# Nanobody variants against a Salinicola DUF3253 protein

Target sequence: MASSTDPATLRRAILALAEARGPAKTFCPSEVARQLDDDWRPLMAPIRACSRELIREGCLRVLQRGRTLSPDAPWHGAIRLQAPAHRDG

Starting nanobody: QLQLVESGGGLVQPGGSLRLSCAASGFTFSSYAMAWVRQPHGKGLEYIATILRVSDIKYYSDSVKGRFTISRDNAKNTLYLQMNSLKPEDTAMYYCARLNKRELDSIDYKGQGTQVTVSS

In silico complex, binder last:
């Protein structure tokens, strides 16, 4: 039984990676999980759940094959995360 | 024995720079998120910079963002804090901290600290 990770910890890690990558790049949720623990696979479901909350708050986007997904729909298959606002030159 | 030993503090003028180091031993350094926390005299601890196991994810308090940079060298078991554009309000004891894996707001271990004093 893996101990649960604090939701505030997940939130901070997701947002920090989104900021580090910037609004022009996407990243996989597993990149967040691996930053937190060597045994990262159990963190995937909590990270996806936290990501939905962040998307509803306007703090994150979720994409699949280049298309933005709704946080309220089922996500089937691999997704990418991204900081929300496009950075203008 | 688990140890976190900070160094690099000192007296510096406003606008100056310092680089703090923290030597870690007695645990697998690369397995833990680390932080710098500070305590101004007579006040509580402030988390100022956090770095996850790999140096790609870092975050800072608003008070230091843009001026301080946290980094780590996992091969040398060392945590760093580069402090630029120092201000008198940065005067504090600075501590290296190993964070709880499940709750990054919780400190498992803290070093004895290194004093930073910013004064004209």
């Amino acid at each position: 039984m893996a101990s649960s990770t604090d939701p505030a910890t997940l939130r901070r890690a997701i947002l920090a990676l989104a900021e580090a990558r910037g609004p022009a790049k996407t990243f996989c949720p597993s990149e967040v999980a691996r930053q937190l623990d060597d045994d990262w696979r159990p963190l995937m479901a909590p990270i996806r759940a936290c990501s939905r909350e962040l998307i509803r708050e306007g703090c994150l986007r979720v994409l699949q094959r280049g298309r933005t997904l709704s946080p309220d729909a089922p996500w089937h298959g691999a997704i990418r995360l991204q900081a929300p606002a496009h950075r203008d030159g | 024995q688990l140890q976190l030993v900070e160094s690099g503090g000192g007296l510096v003028q406003p606008g100056g720079s310092l680089r703090l180091s923290c030597a870690a031993s007695g645990f697998t350094f690369s397995s833990y998120a680390m932080a710098w926390v500070r305590q101004p005299h007579g006040k509580g601890l402030e988390y100022i910079a956090t770095i996850l196991r790999v140096s790609d994810i870092k975050y800072y308090s608003d008070s230091v963002k843009g001026r301080f940079t946290i980094s780590r060298d996992n091969a040398k078991n060392t945590l760093y804090l580069q402090m630029n554009s120092l201000k008198p309000e940065d005067t504090a004891m600075y501590y290296c901290a190993r964070l709880n894996k499940r709750e990054l707001d919780s400190i498992d271990y803290k070093g004895q600290g290194t004093q930073v004093t910013v004064s004209s």

The target is a DUF3253 domain-containing protein from Salinicola, possibly a single domain of it. The site spans a helix bearing T9, R12, A13, L15, A16 and L17, a helix end at R34 to L36, and a further helical stretch at P42 and L43. Adjoining loops contribute D6 and the acidic run D37 to D39.

The binder is a 120-residue VHH, numbered sequentially rather than by an antibody scheme, and at the outset it cannot be placed reliably on the target. Each round applies one or more swaps to the working design, the best variant so far. All structures and binding effects described here come from structure prediction, with no laboratory measurement behind them.

## Round 1: R53->K

R53->K, in the binder's CDR2, ranks worse than the starting design. Lysine keeps the positive charge but lacks arginine's broad, hydrogen-bonding guanidinium group. Charge alone may therefore be insufficient here, although neither pose is reliable enough to identify a lost contact.

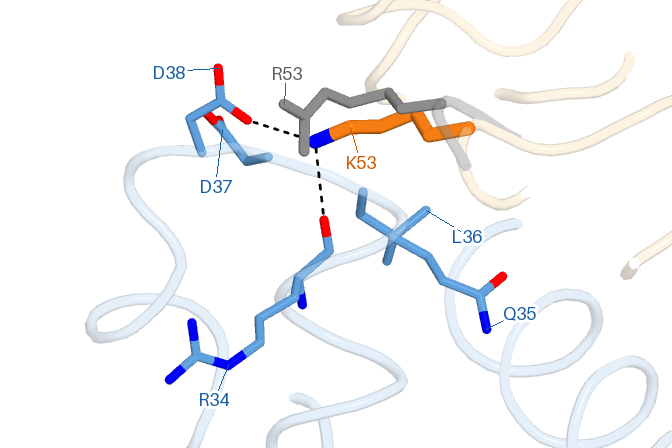
R53->K is shown with the old side chain in gray, the new one in orange and target residues R34 to D38 in blue. The close-ups each come from a single predicted structure, whose polar contacts are dashed; only those that persist from model to model count as bonds in the text.

## Round 2: E103->D

With E103->D in CDR3, the modelled interface deteriorates. The swap keeps the acid and pulls it one carbon closer to the backbone. Both placements are uncertain, so contacts cannot explain the result.

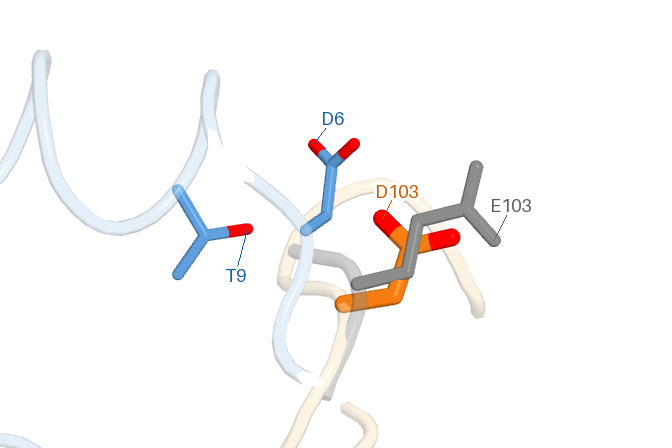
E103->D appears with target D6 and T9.

## Round 3: R53->S + R102->G

R53->S + R102->G scores below the starting design. CDR2 and CDR3 each lose an arginine, which could be costly near an acidic site. Without a dependable pose, that remains a guess, and the swaps cannot be judged separately.

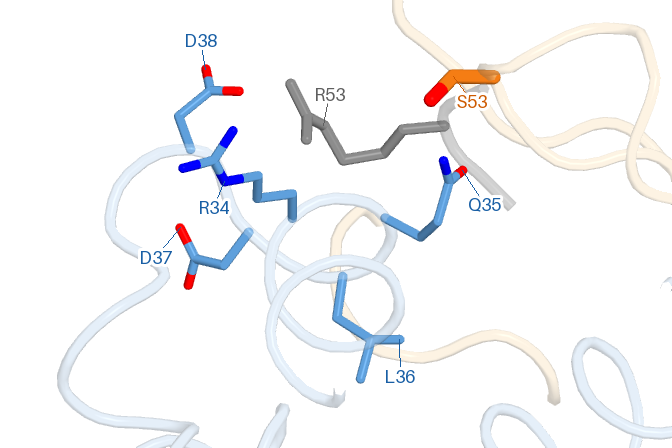
R53->S is drawn with target R34 to D38.

## Round 4: Y59->P

Y59->P is predicted to diminish binding. In the binder strand following CDR2, proline removes an aromatic ring and a backbone hydrogen-bond donor. It generally suits strands poorly, though the unresolved pose leaves the cause open.

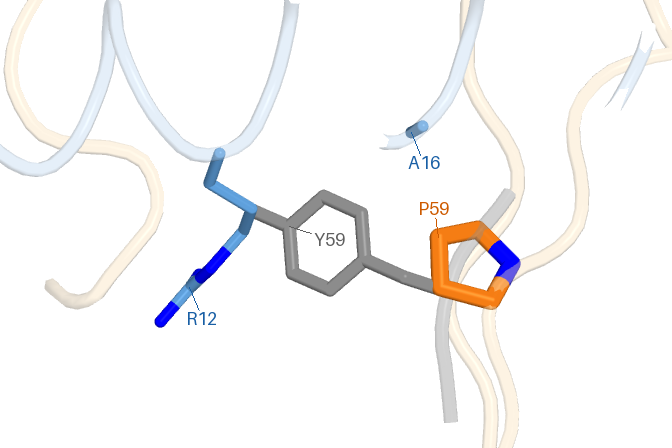
Y59->P is shown with target R12 and A16.

## Round 5: R53->N + D105->E

The modelled interaction gets weaker with R53->N + D105->E. A short, neutral amide replaces the CDR2 arginine, while a CDR3 acid grows longer. The binder still has no settled position from which to read either effect.

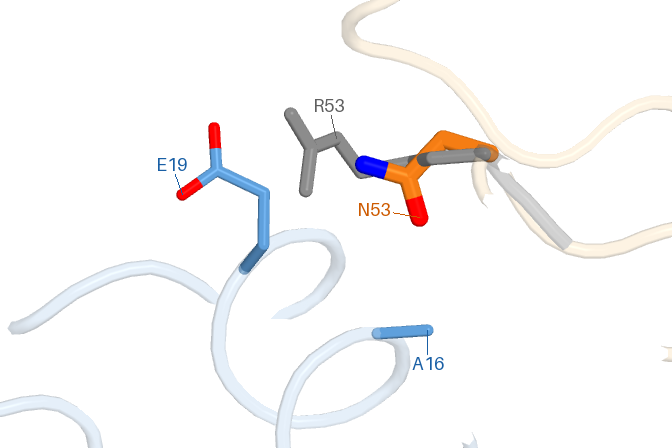
R53->N appears with target A16 and E19, with the old binder laid onto the new pose.

## Round 6: R53->L + D105->G

R53->L + D105->G ranks worse, leaving the starting sequence as the working design. Leucine offers bulk without side-chain hydrogen bonds, and glycine removes an acid and may loosen CDR3. No trustworthy contacts show which matters.

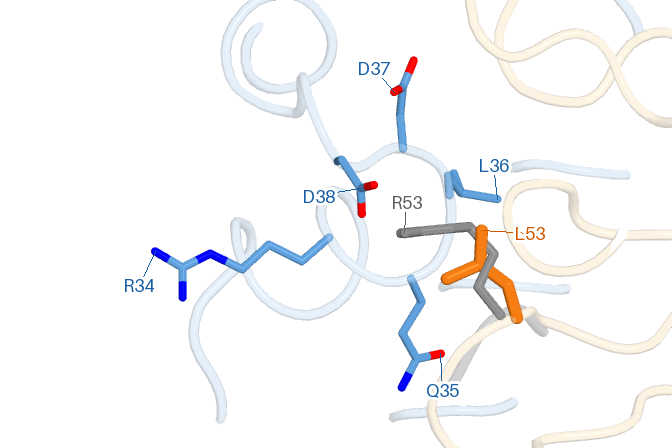
R53->L is drawn with target R34 to D38.

## Round 7: V54->S + I57->V

V54->S + I57->V ranks far better, and both CDR2 swaps enter the working design. The nanobody now takes a well-defined pose. Its S54 hydrogen-bonds to target Q35 through both backbone and side chain, while its V57 rests against target A16, L17 and Q35.

Serine supplies a hydroxyl that valine lacks, a natural partner for a glutamine amide. At position 57, valine stays hydrophobic but is smaller than isoleucine, which may suit the close approach to the helix. Either swap, or both, could account for the gain.

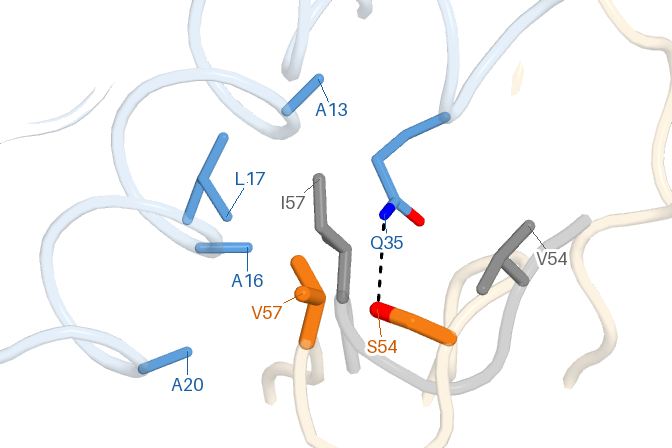
V54->S + I57->V is shown with target A13, A16, L17, A20 and Q35.

## Round 8: R53->T + R102->H

The modelled interface deteriorates sharply with R53->T + R102->H. In the working design, binder R53 forms a salt bridge with target D38, hydrogen-bonds to the backbone of target R34, and both bonds to and lies against target Q35. Binder R102 pairs with target D37 and touches L43.

Threonine is short and histidine is mostly neutral, so neither is likely to sustain these pairings with the acidic loop. The variant has no reliable pose, and the cost cannot be divided between the swaps.

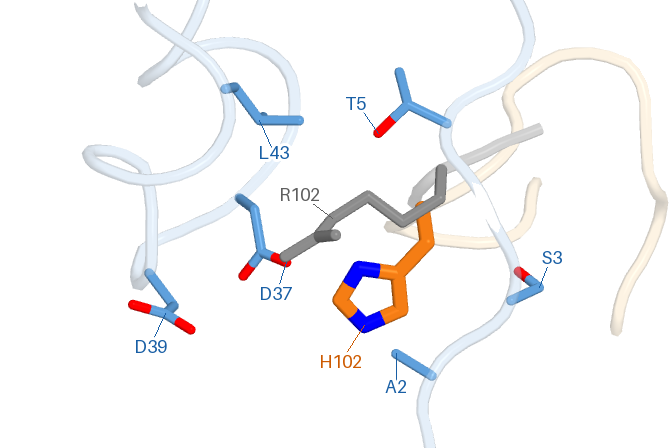
R102->H is laid onto the earlier pose with target A2, S3, T5, D37, D39 and L43.

## Round 9: R53->M + K101->L

R53->M + K101->L scores far below the working design, and its placement becomes uncertain. Methionine is long but cannot reproduce arginine's polar contacts with target R34 and D38. Binder K101 only grazes target L36 and D37 at this stage, so losing R53 seems the likelier cause, though this round does not isolate it.

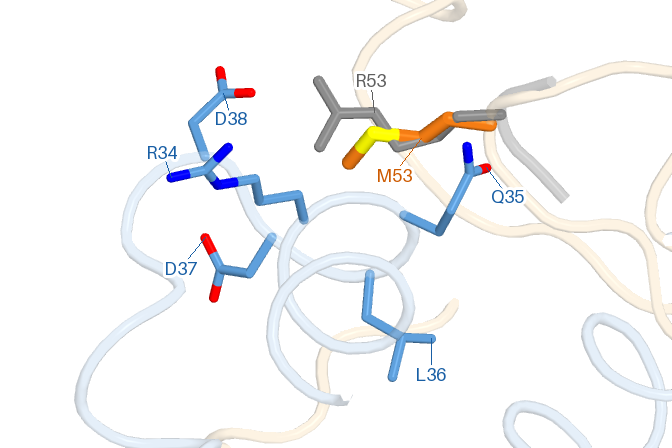
R53->M appears with target R34 to D38.

## Round 10: V57->E + Y59->R

V57->E + Y59->R is predicted to diminish binding greatly. Beforehand, binder V57 covers target A16, L17 and Q35, and binder Y59 lies against target R12. Afterwards, no clear pose remains. Glutamate brings charge to a largely nonpolar patch, and the new arginine could repel target R12, so either is a plausible mismatch.

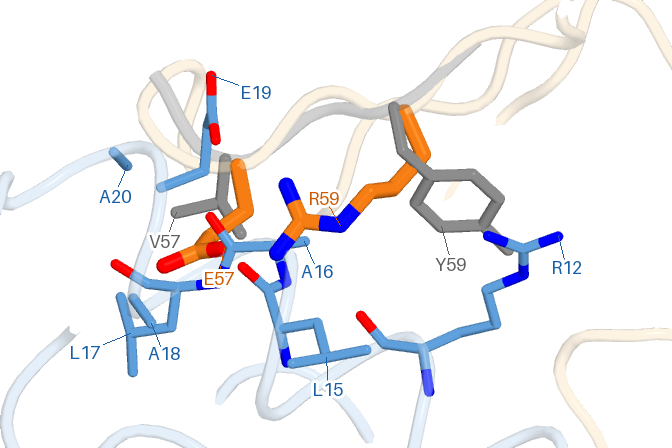
V57->E + Y59->R is overlaid on the earlier pose with target R12 and L15 to A20.

## Round 11: L52->F

The modelled interface improves with L52->F, and this CDR2 swap is carried forward. Leucine touches target A13 and Q35. Phenylalanine keeps those contacts and extends to target R12, A16 and L36, suggesting that its broad ring better fills the space between the helices.

The pose also shifts. Binder framework residues L45 and Y47 meet the target's N-terminal M1 to S3, and binder E103 and D105 no longer sit close to the like-charged target D6. Relief of that repulsion may contribute.

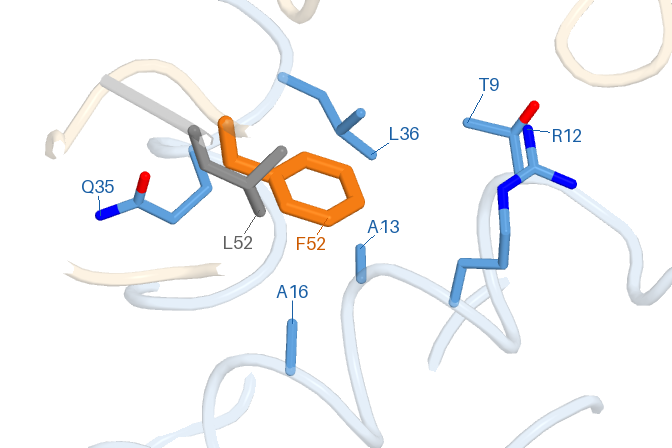
L52->F is shown with target T9, R12, A13, A16, Q35 and L36.

## Round 12: R53->K + L99->S

R53->K + L99->S ranks far worse. Lysine retains much of arginine's role, including the salt bridge to target D38, but loses the packing against target L36 and the backbone-to-backbone bond with Q35. In CDR3, L99 only brushes target T9 and R12, and serine makes no lasting contact.

The binder moves, giving up its framework contacts with the target's N-terminus while its R102 gains contacts with target T5, D6 and D37. Keeping the D38 salt bridge is evidently not enough, although the loss of L99 could also matter by changing how CDR3 sits.

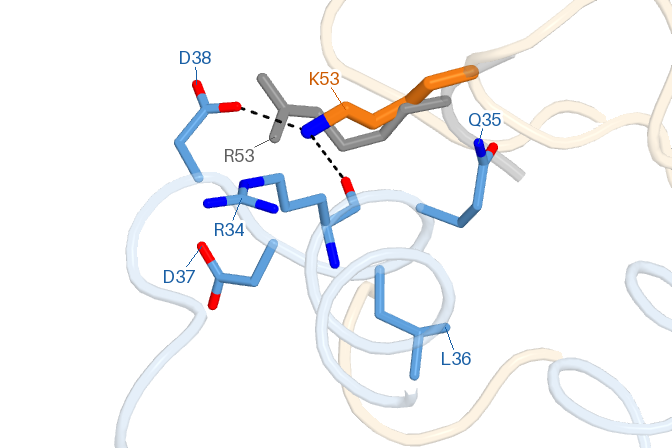
R53->K is drawn with target R34 to D38.

## Round 13: R53->M + K101->G

With R53->M + K101->G, the modelled interaction gets much weaker. In the current working design, binder K101 forms a salt bridge with target D37, alongside that of binder R53 with target D38. The swaps remove both positive charges, and the pose is no longer dependable. Losing this hold on the acidic loop is a likely cause, perhaps compounded by glycine's flexibility.

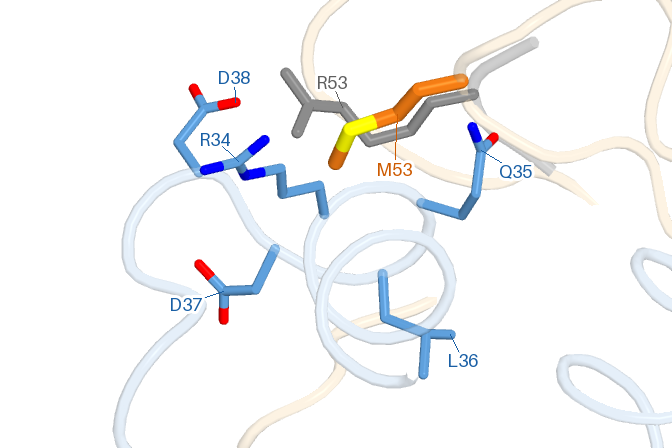
R53->M is shown with target R34 to D38.

## Round 14: K101->P + L104->P

K101->P + L104->P is predicted to boost binding, and both CDR3 prolines join the working design. Position 101 trades its salt bridge with target D37 for packing against target L43 and a backbone-to-backbone hydrogen bond with D6. Position 104 gives up target T9, L10 and L43 and now only skims D6.

As the pose shifts, the framework contacts with the target's N-terminus disappear. Binder R102 gains salt bridges with target D37 and D39, plus a hydrogen bond to the D39 backbone. The prolines may favor a loop shape that presents this arginine well, but neither can be credited alone.

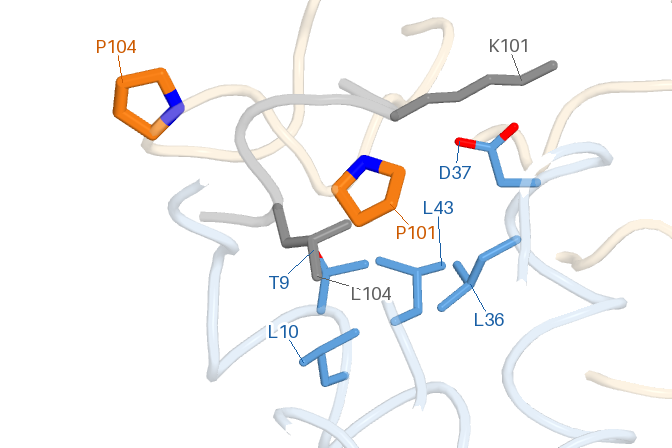
K101->P + L104->P appears with target T9, L10, L36, D37 and L43.

## Round 15: F52->L + S106->E

F52->L + S106->E scores far below the working design and cannot be placed with confidence. It removes the ring that spans target R12, A13, A16, Q35 and L36, along with a CDR3 serine that hydrogen-bonds to target D6 and T9. Round 11 suggests that leucine carries some of the cost. Glutamate may add crowding and repulsion beside target D6.

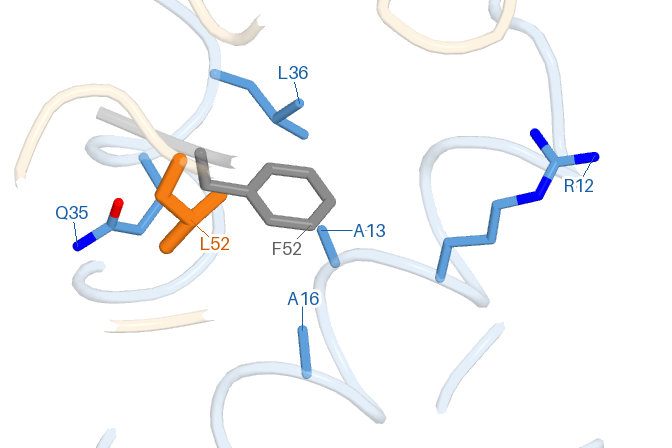
F52->L is laid onto the earlier pose with target R12, A13, A16, Q35 and L36.

## Round 16: K58->F

The modelled interface deteriorates markedly with K58->F, at the end of CDR2. Lysine hardly reaches target A16, whereas phenylalanine presses against target T9, R12, A13 and L36. Binder S31 and A33 also gain contacts, with target D38 and L36 respectively.

In exchange, binder F52 loses target R12 and A16, and binder Y47 loses target R12. The new ring appears to compete for a surface that F52 already serves, so its extra contacts come with a poorer overall arrangement.

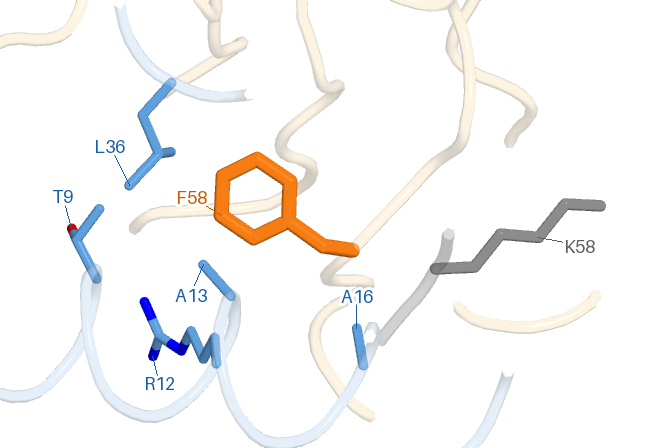
K58->F is drawn with target T9, R12, A13, A16 and L36.

## Round 17: K58->L

K58->L ranks far worse and leaves the pose unresolved. Lysine's faint contact with target A16 does not explain so large a drop. Since both hydrophobic replacements fare badly, binder position 58 may need a polar or charged residue that is comfortable in solvent.

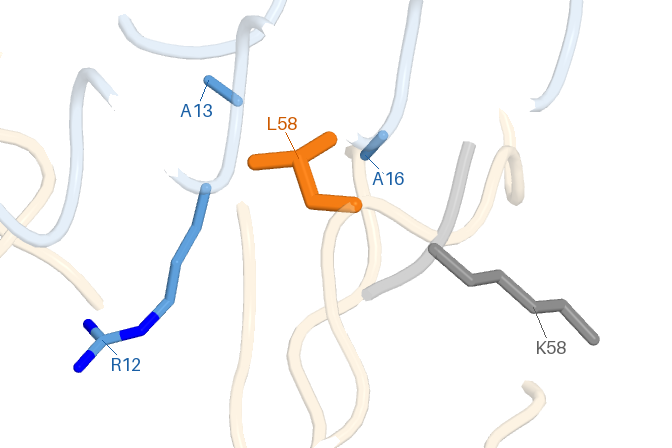
K58->L is overlaid on the earlier pose with target R12, A13 and A16.

## Round 18: S54->Q

S54->Q ranks about level with the working design, so serine stays. Glutamine preserves the backbone and side-chain hydrogen bonds to target Q35 and adds packing there, while binder R53 picks up contact with target D37. The tie suggests that hydrogen bonding matters more than size at position 54.

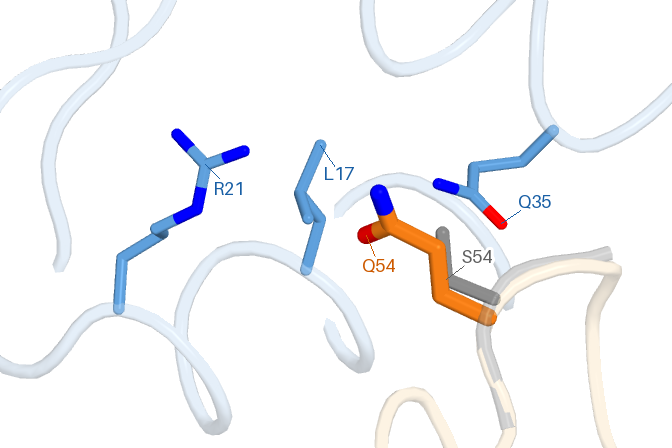
S54->Q appears with target L17, R21 and Q35.

## Round 19: S106->H

The modelled interaction gets far weaker with S106->H. Serine nestles against target D6 and T9 and hydrogen-bonds to both. Histidine bonds to target T9 and spreads over P7 to T9, but no longer engages D6. Binder P101 also loses its backbone bond to target D6, although binder R53 gains contact with target L36. The larger ring probably pushes CDR3 away from D6.

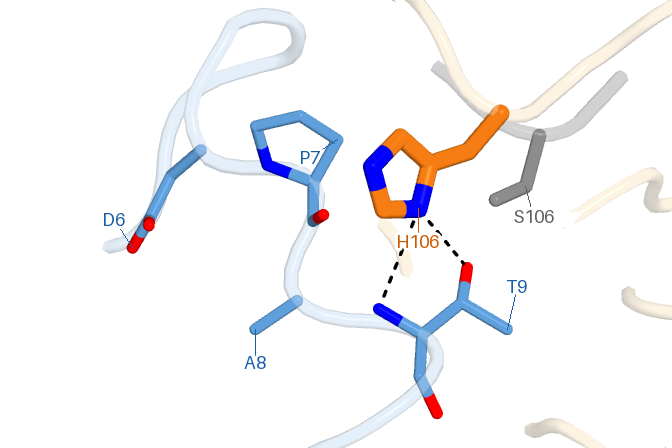
S106->H is shown with target D6, P7, A8 and T9.

## The resulting design and what the target wants

The best design overall is the working design from round 14, which carries L52->F + V54->S + I57->V + K101->P + L104->P. It ranks far better than the start and has a confidently predicted interface.

Final nanobody: QLQLVESGGGLVQPGGSLRLSCAASGFTFSSYAMAWVRQPHGKGLEYIATIFRSSDVKYYSDSVKGRFTISRDNAKNTLYLQMNSLKPEDTAMYYCARLNPREPDSIDYKGQGTQVTVSS

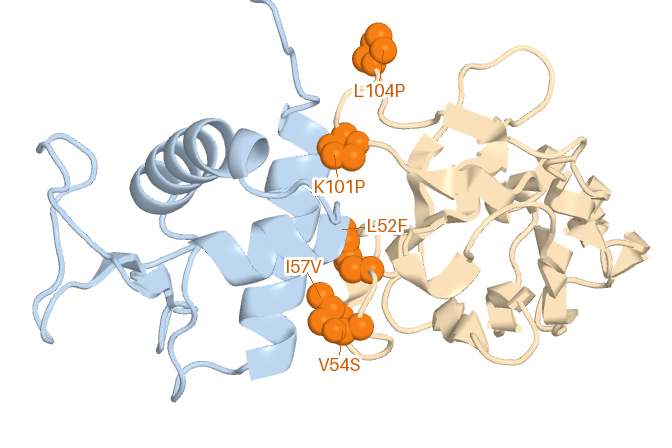
The whole final complex shows the target in pale blue and the binder in pale orange, with side chains that differ from the start as orange spheres.

Against the target's helices, the predictions favor an aromatic ring at binder position 52, reaching from target R12, A13 and A16 across to Q35 and L36. Around it, the best design places a compact valine at 57 on target A16 and L17, and tyrosines at 47 and 59 on target R12. Binder position 54 suits a hydrogen-bonding partner for target Q35, with serine and glutamine serving about equally.

At the acidic loop, they favor arginines: binder R53 for target D38 and the nearby backbone, and binder R102 for target D37 and D39. Every variant replacing R53 ranks worse, though only round 1 changes it alone, and the evidence for R102 comes from contacts and paired swaps. In CDR3, prolines at 101 and 104 are favored as a pair, together with a small serine at 106 that bonds to target D6 and T9.

The predictions argue against hydrophobic replacements for binder K58, proline at 59, bulk at 106 and removal of either arginine. They also disfavor an acid at 57 combined with arginine at 59. A swap that adds local contacts can still weaken predicted binding, so each should be judged by whether F52 keeps its place on the helices and CDR3 keeps its hold on target D6.